# A helical minibinder against the CysS/YqeB C-terminal domain-containing protein

An arginine stood at the edge of the site, setting a positive charge and a long aliphatic stem beside a patch of hydrophobic side chains. It belonged to the target, the CysS/YqeB C-terminal domain-containing protein of Akkermansia massiliensis.

Target sequence: MRNSAQPPPEPGIFQPAWDSLNDDLNTPEALGHVFSAIRKADVPSLTPEEARRMRNAFHFILAAFGILLPEEEQAEAPEDVRTLAEQRWQARQNRDWAEADRLRAEVTALGWTIKDRKDGYDLARN

Starting 64-residue minibinder: VNVEFLKGGKAGRRMRRRLIIMYKQYLEMYTFLYMFRKVEGDPMAEVELKNYFKTLKELQEVLN

This is the structural model for those sequences.
């Protein structure tokens, strides 16, 4: 449950980007400011508190742009999907193609796609 | 990106350069996020950062 008195996050080093967005949604200039700030930041030198503030400011400014970074919140497949995929991989190694096909179909039915690699496999949501 | 698709003299080279710049910017954002994971002590972040920095350097050399 949200606290209605929560103060807004601060833009921090992204203040110039925030100002550009508030100036008639000047998005190209605002993005320029984001990358300039990222390139000037010395993240390894920050204290843990400074790092938390800067990370929160980055998430704030990305949200203001509506930017989503793929795989930034990569959902892990459910345990039952992961188990079926591993069983399918083992069936392939044992050359049990019928069982491997059955298990792939079960994984697909649960909303996931198995993508084979040379030395393993990956799972992706359909 | 299919290089053959981008053939077309100046226009094709300009488009290819733009795509490389956009991809480089995308990687810079992820590199920034992984720096925070490294500061927080995630040992895998250091490996990923090394790979991202290598790729960023290679992309810049292509743009030069």
């Amino acid at each position: 449950m949200r606290n209605s008195a929560q103060p807004p996050p601060e833009p921090g080093i992204f203040q110039p980007a925030w100002d550009s967005l508030n100036d008639d949604l000047n998005t190209p200039e605002a993005l320029g400011h984001v990358f300039s700030a990222i390139r000037k930041a010395d993240v390894p030198s920050l204290t843990p508190e400074e790092a938390r503030r800067m990370r929160n400011a980055f998430h704030f400014i990305l949200a203001a742009f509506g930017i989503l970074l793929p795989e930034e919140e990569q959902a892990e497949a459910p345990e039952d999907v992961r188990t079926l995929a591993e069983q399918r991989w083992q069936a392939r190694q044992n050359r049990d193609w019928a069982e491997a096909d059955r298990l792939r179909a079960e994984v697909t039915a649960l909303g996931w796609t198995i993508k084979d690699r040379k030395d393993g496999y990956d799972l992706a949501r359909n | 990106v299919n290089v053959e698709f981008l053939k077309g003299g100046k226009a094709g080279r300009r488009m290819r350069r733009r795509l490389i710049i956009m991809y480089k910017q995308y990687l810079e954002m992820y590199t920034f996020l992984y720096m925070f994971r490294k500061v927080e002590g995630d040992p895998m972040a250091e490996v990923e950062l090394k790979n991202y920095f290598k790729t960023l350097k290679e992309l810049q050399e292509v743009l030069n």

All structures and outcomes here were predicted by computation, and real binding may differ.

The binder laid its first helix across the patch, with M29, F32 and L33 gathered around target F58. On one side, binder E28 formed a salt bridge with target R39. On the other, binder F36 and E40 met that edge arginine, target R55. Each round made two replacements in the template, meaning the best design up to that point.

## The hydrophobic centre and its rim

Round 1 made Y26L/F36Y. Binder Y26 had only grazed target P70, while F36 lay against target V43, A51, M54 and R55. Introduced into the binder, the pair lowered predicted affinity. The variant could not be placed reliably, so its contacts were unknown. A tyrosine hydroxyl may have been unwelcome in the largely nonpolar surroundings of position 36.

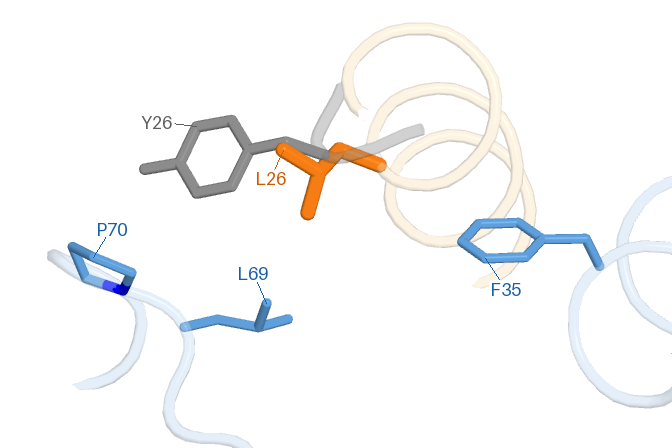
Y26L overlaid on the template's pose near target F35, L69 and P70, with the old side chain gray, the new one orange and target residues blue. Dashes in these pictures mark polar contacts in a single prediction; only those that persist from model to model count as bonds in the text.

Round 2 tried F32Q/E40T. Binder F32 had nestled among target F14, I38, A41, V43, M54 and F58, and E40 had paired with target R55. Computationally, this binder compared very unfavorably with the template. No dependable pose emerged. Burying an amide without hydrogen-bond partners is costly, which made the glutamine a plausible culprit, though the threonine could have contributed.

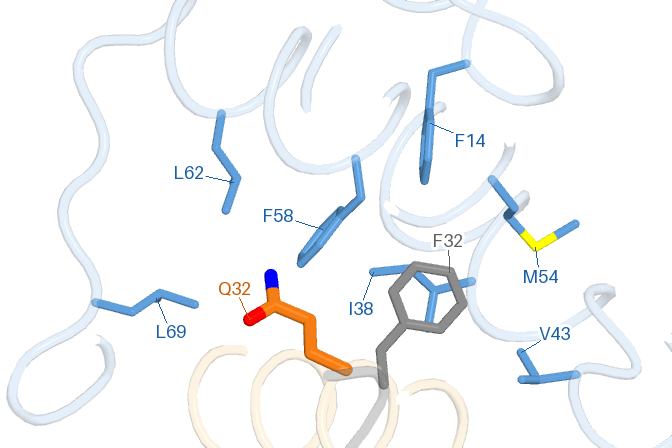
F32Q overlaid on the template's pose among target F14, I38, V43, M54 and F58.

Round 3, Y26T/E40R, changed the binder's light touch on target P70 and its salt bridge to target R55. The variant was predicted to bind far less tightly than the template, and its position was uncertain. An arginine at binder position 40 would have faced another positive charge, so repulsion was a reasonable guess.

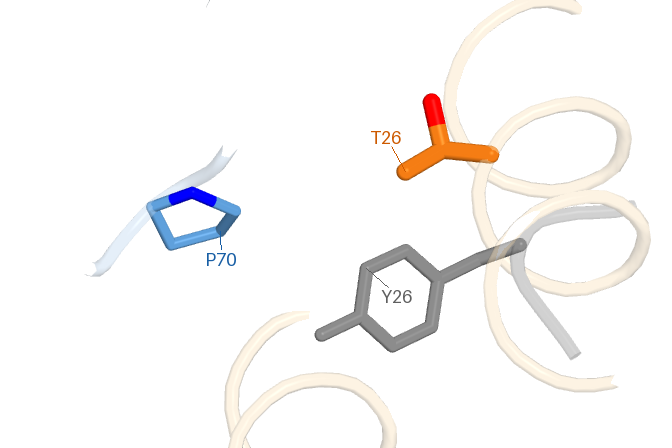
Y26T beside target P70.

Round 4 introduced M35Y/F36W. Both old residues had leaned on target V43, with binder F36 also reaching target A51, M54 and R55. The change was computed to be strongly destabilizing for binding. There was no trustworthy geometry to inspect, but two enlarged neighbours may have held the helix off the surface.

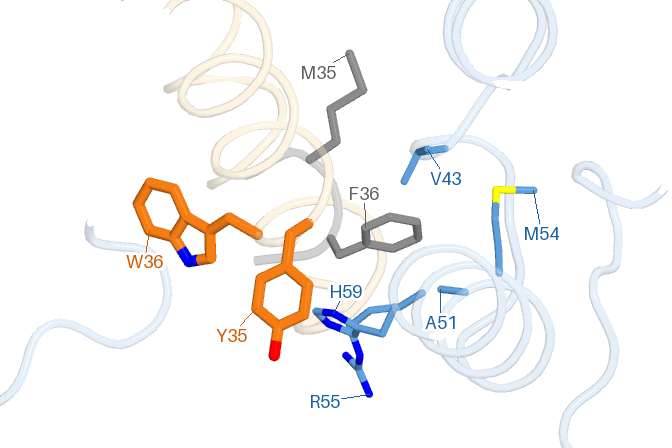
M35Y/F36W overlaid on the template's pose near target V43, A51, M54 and R55.

Round 5 made F32V/M35V, replacing the binder's central ring and the methionine that touched target V43. As a result, predicted affinity decreased, and the binder found no clear seat. Valine has a shorter reach than either residue and is less comfortable in a helix, and either property could have mattered.

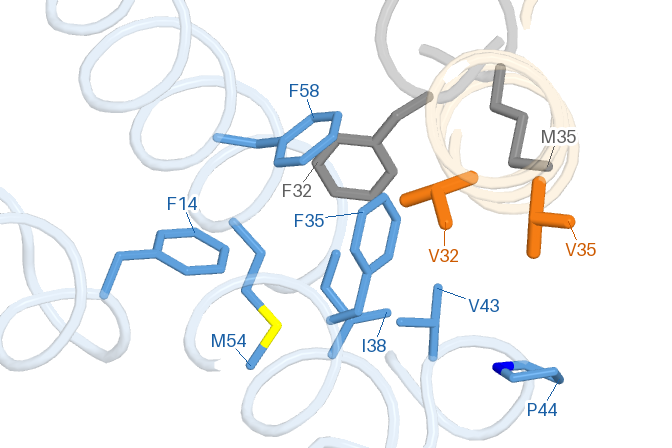
F32V/M35V with target F14, I38, V43, M54 and F58.

Round 6 tested Q25N/F36Y. Binder Q25 had rested on target F35, and binder F36 between target V43 and R55. Together the replacements gave a severely compromised predicted affinity, with no reliable contacts to read. The hydroxyl was again suspect, and the shorter asparagine may also have fallen short of the target's ring.

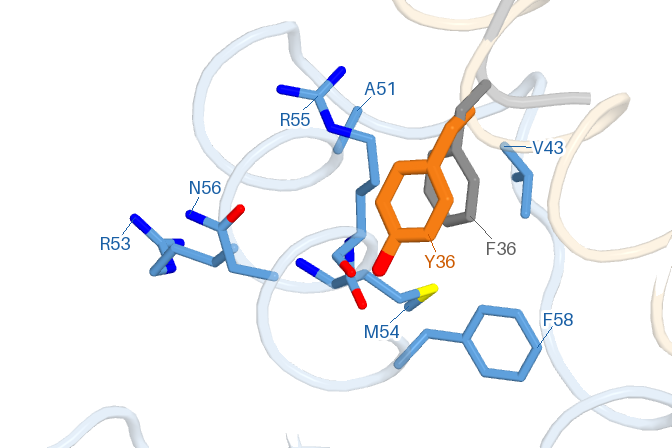
F36Y overlaid on the template's pose near target V43, A51, M54 and R55.

## Around target R39, L69 and P70

Round 7 brought in E28D/L33F. Binder E28 had bridged to target R39, and L33 had fitted against target F58 and L69. In the computation, the variant bound much worse than the template and had no well-defined pose. Aspartate kept the charge but perhaps lacked the reach, while the ring demanded a differently shaped space.

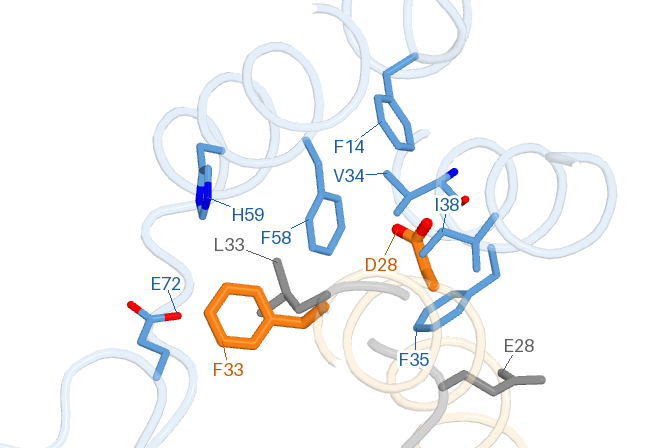
E28D/L33F overlaid on the template's pose near target F35, I38, F58 and H59.

Round 8 changed the same salt bridge and leucine contact with E28Y/L33Q. This variant was expected to bind less tightly than the template. Its placement was unresolved, but it had given up a charge opposite target R39 and brought a polar group toward target F58, and either might have explained the loss.

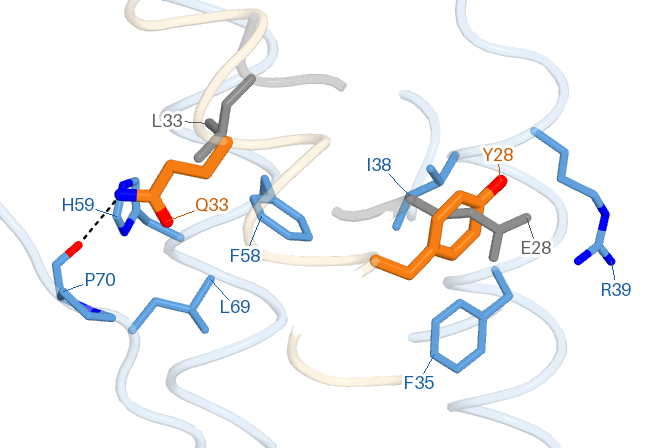
E28Y/L33Q with target F35, R39, F58 and L69.

Round 9 made Y23I/Y26L. Binder Y23 had no consistent partner on the target, and Y26 only brushed target P70. The prediction was that the change destabilized binding. No convincing pose remained, and the sparse original contacts did not explain the result.

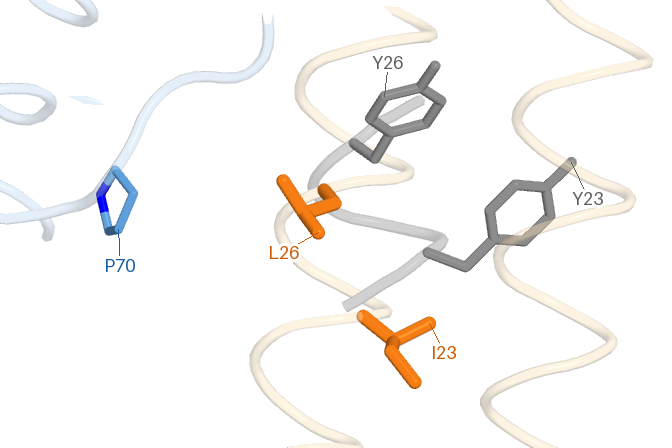
Y23I/Y26L with target P70.

## The surface around target V43 and A51

Round 10 combined Y26H/V39L, at the binder's glancing contact with target P70 and at a valine lying on target V43. Modelled affinity fell as a result. The complex was too uncertain to show why, although leucine may have been too long for the space that valine occupied.

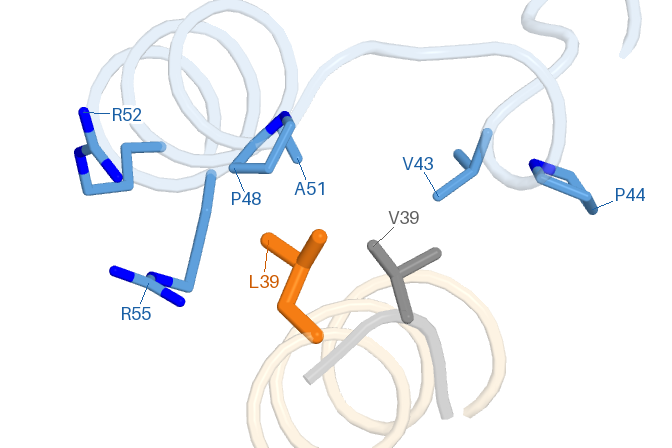
V39L overlaid on the template's pose near target V43, P44, P48 and A51.

Round 11 tried Y30M/F36Y. Binder Y30 had covered target L69 and P70 and hydrogen-bonded to the proline's backbone, while binder F36 sat against target V43, A51, M54 and R55. Placed in the binder, these replacements reduced predicted affinity and left the pose in doubt. Every design with F36Y had lost ground, which suggested a poor fit, though it always came with another replacement.

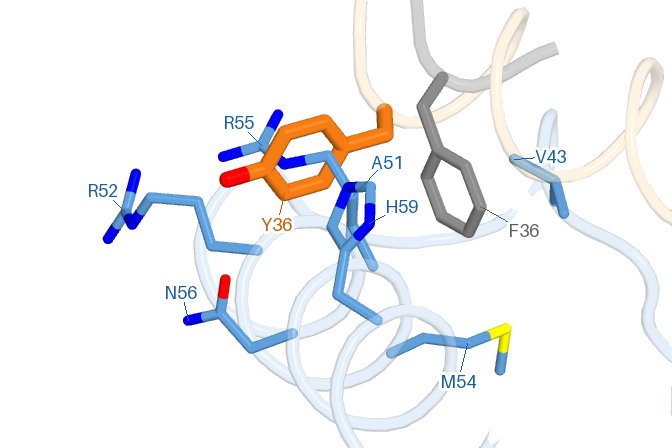
F36Y overlaid on the template's pose near target V43, A51, R52, M54 and R55.

Round 12 made E4N/F36L, changing a binder loop residue with no lasting target contact and the same phenylalanine beside target M54. Computationally, this binder compared favorably with the template, and both replacements were carried forward.

Binder L36 kept the contacts with target V43, A51, M54 and R55. The pose shifted, bringing binder E28 against target F35 and binder L33 against target R55 and H59. A smaller side chain that was still hydrophobic probably let the helix settle differently, in keeping with the poor showing of tyrosine and tryptophan there. A contribution from E4N could not be excluded.

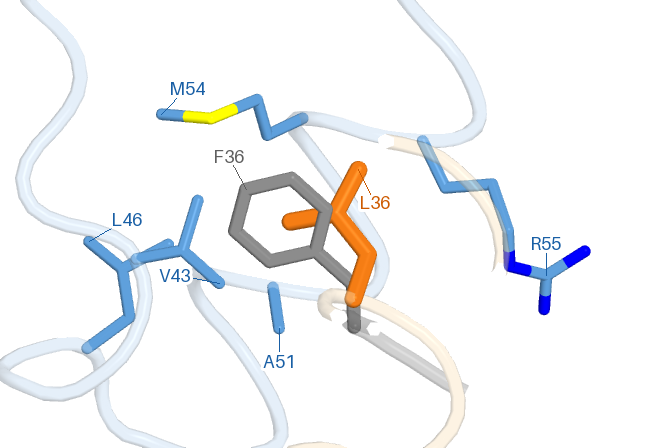
F36L with target V43, L46, A51, M54 and R55, the previous binder overlaid on the new pose.

## From target F58 toward the L46 loop

Round 13 introduced F32V/L33F. In the new template, binder F32 touched target F14, I38, V43, M54 and F58, and binder L33 touched target R55, F58, H59, L69 and E71. The variant was predicted to bind about as tightly as the template, which was retained.

The valine reached only target I38 and F58, while the new ring met target R55, L69 and P70. The binder moved, so that its Y26 touched target I67 and its Y30 hydrogen-bonded to the backbone of target L68, although its M29 left target L69. The new contacts may have offset the thinner packing at the centre.

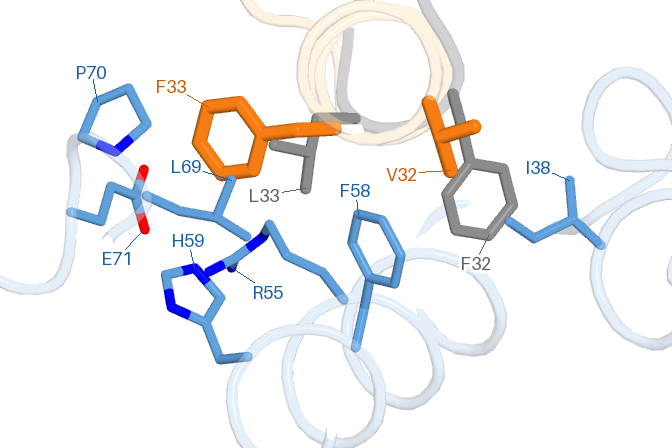
F32V/L33F with target I38, R55, F58, L69 and P70.

Round 14 tested Y34N/V39W. Binder Y34 had skimmed target E71 and Q74, and V39 had sat among target V43, L46 and A51. The pair was computed to destabilize binding.

The asparagine made no stable contact. The tryptophan lay on target V43, P44 and L46 and hydrogen-bonded to the backbone there, but the pose shifted: binder M29 and Y30 both lost target L69, and Y30 also lost target P70. A local gain seemed to have been paid for farther along the helix.

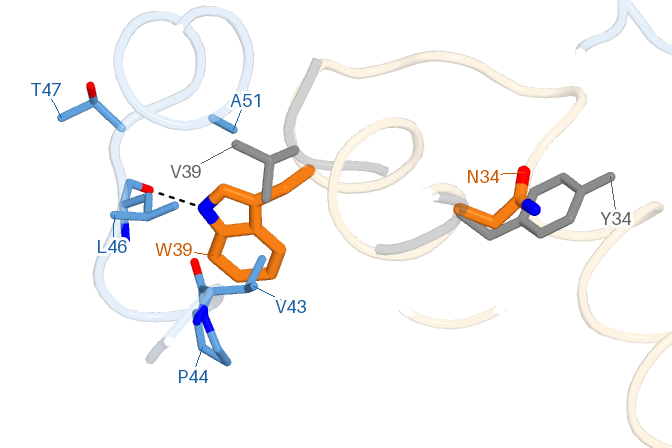
Y34N/V39W with target V43, P44, L46 and A51, the template overlaid on the new pose.

## The edge at target R55 and E71

Round 15 made E40M/E48D. Binder E40 had touched target A51 and R52 and formed the salt bridge with R55, while E48, on the binder's second helix, rested on target A75. With these replacements, predicted affinity rose sharply, and the variant became the template.

Binder M40 lay along target A51, R52 and R55. Arginine stems offer a good deal of nonpolar surface, and covering them may have been worth more than an exposed ion pair. The other changes offered no obvious benefit: binder D48 sat near the like charge of target E71, binder R37 traded packing on target R55 for a close approach of their charges, and binder L33 lost target R55 and H59. Methionine was thus the likelier cause, although it was never tested alone.

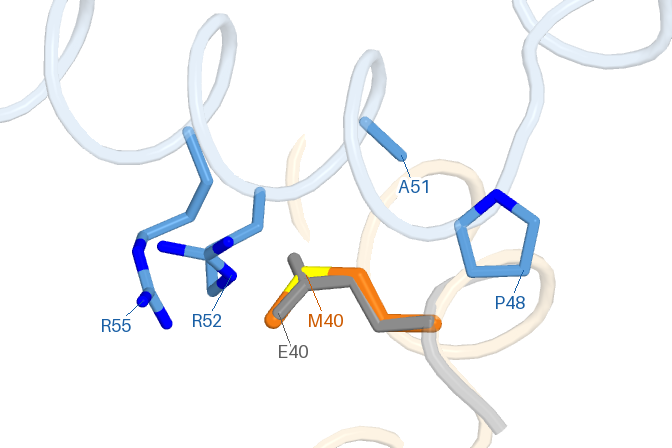
E40M with target P48, A51, R52 and R55.

Round 16 tried F32V/V39E, at the binder's central ring against target F58 and its valine among target V43, L46 and A51. Introduced together, they greatly weakened predicted affinity, and no credible pose survived. Presumably the centre was underfilled, this time without L33F alongside, while a carboxylate was pressed against nonpolar surface.

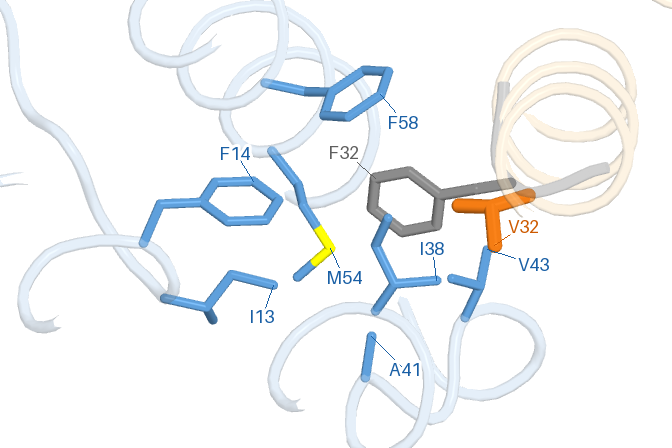
F32V overlaid on the template's pose among target F14, I38, V43, M54 and F58.

Round 17 made R37M/K50Y. Binder R37 had been close to target R55 but also salt-bridged to target E71, whereas binder K50 had no regular target contact. By computation, the variant compared very poorly with the template.

Neither new residue held a contact with the target. Binder L33 regained target R55, but binder Y26 and M29 both lost target L69. The salt bridge may have outweighed the nearby repulsion, though an indirect effect of K50Y was also possible.

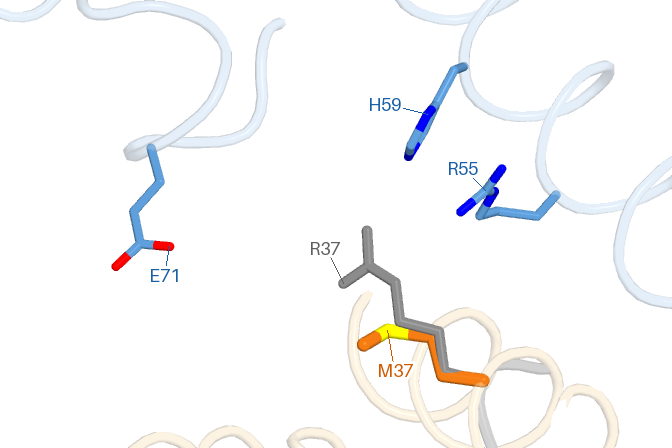
R37M with target R55, H59 and E71.

## The flank at target F35, L69 and P70

Round 18 introduced Q25Y/Y30K. Binder Q25 had lain on target F35, and Y30 on target L69 and P70. The variant was predicted to bind much less tightly than the template.

The new tyrosine still met target F35. The lysine touched target L69 and hydrogen-bonded to the backbone of P70 but no longer packed against that proline, and binder M29 lost target L62. Aromatic rings sit well on proline, and a flexible lysine was perhaps a poor substitute.

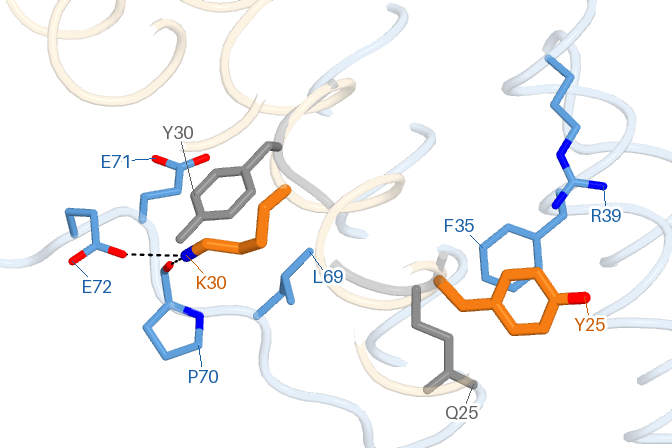
Q25Y/Y30K with target F35, R39, L69 and P70, the template overlaid on the new pose.

Round 19 tested Y30I/V39F, replacing the binder's ring on target L69 and P70 and its valine among target V43, L46 and A51. The modelled effect on binding was strongly destabilizing.

The isoleucine kept only target P70, and the phenylalanine lay on target V43 and P44, away from L46 and A51. Binder M29 again lost target L62. New contacts from binder L33 to target E71 and binder Y52 to target P70 apparently did not make up for the poorer fit at both replaced positions.

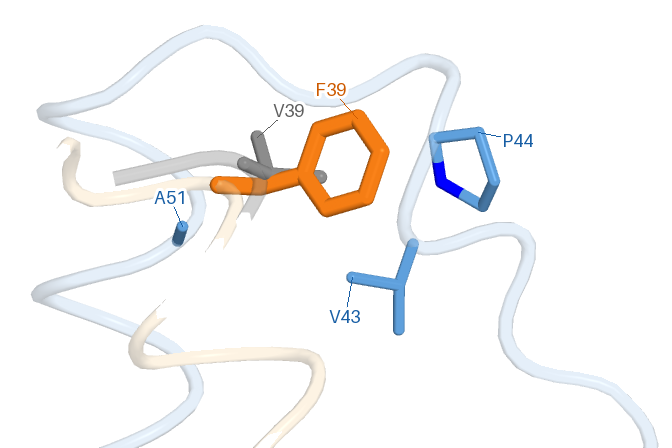
V39F with target V43, P44 and A51, the template overlaid on the new pose.

## The interface as a whole

The best design came from round 15 and carried E4N/F36L/E40M/E48D. It was predicted to bind far better than the starting design, with a confidently modelled interface.

Final sequence: VNVNFLKGGKAGRRMRRRLIIMYKQYLEMYTFLYMLRKVMGDPMAEVDLKNYFKTLKELQEVLN

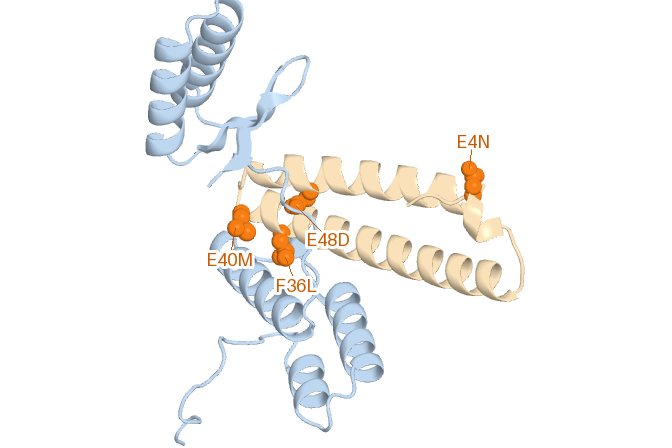
The final complex, with the target pale blue, the binder pale orange and side chains that differ from the start as orange spheres.

The predictions favored a continuous hydrophobic face on the binder's first helix, with M29, F32 and L33 around target F58 and an aromatic Y30 on target L69 and P70. Toward target V43, A51 and R55, they favored aliphatic side chains on the binder: leucine at 36, a compact valine at 39 and methionine at 40, along the arginine stems. Salt bridges flanked this face, from binder E28 to target R39 and from binder R37 to target E71, whereas the one from position 40 proved dispensable.

Because replacements came in pairs, the cautions about single positions remained inferences. The predictions went against binders with tyrosine or tryptophan at 36, larger or charged residues at 39, glutamine at 32 or 33, threonine or arginine at 40, or any tested replacement of Q25, Y26, E28, Y30, M35 or R37. Valine at 32 was tolerated only alongside L33F. Overall, they favored side chains that filled their own space while leaving binder M29 and Y30 seated against the target.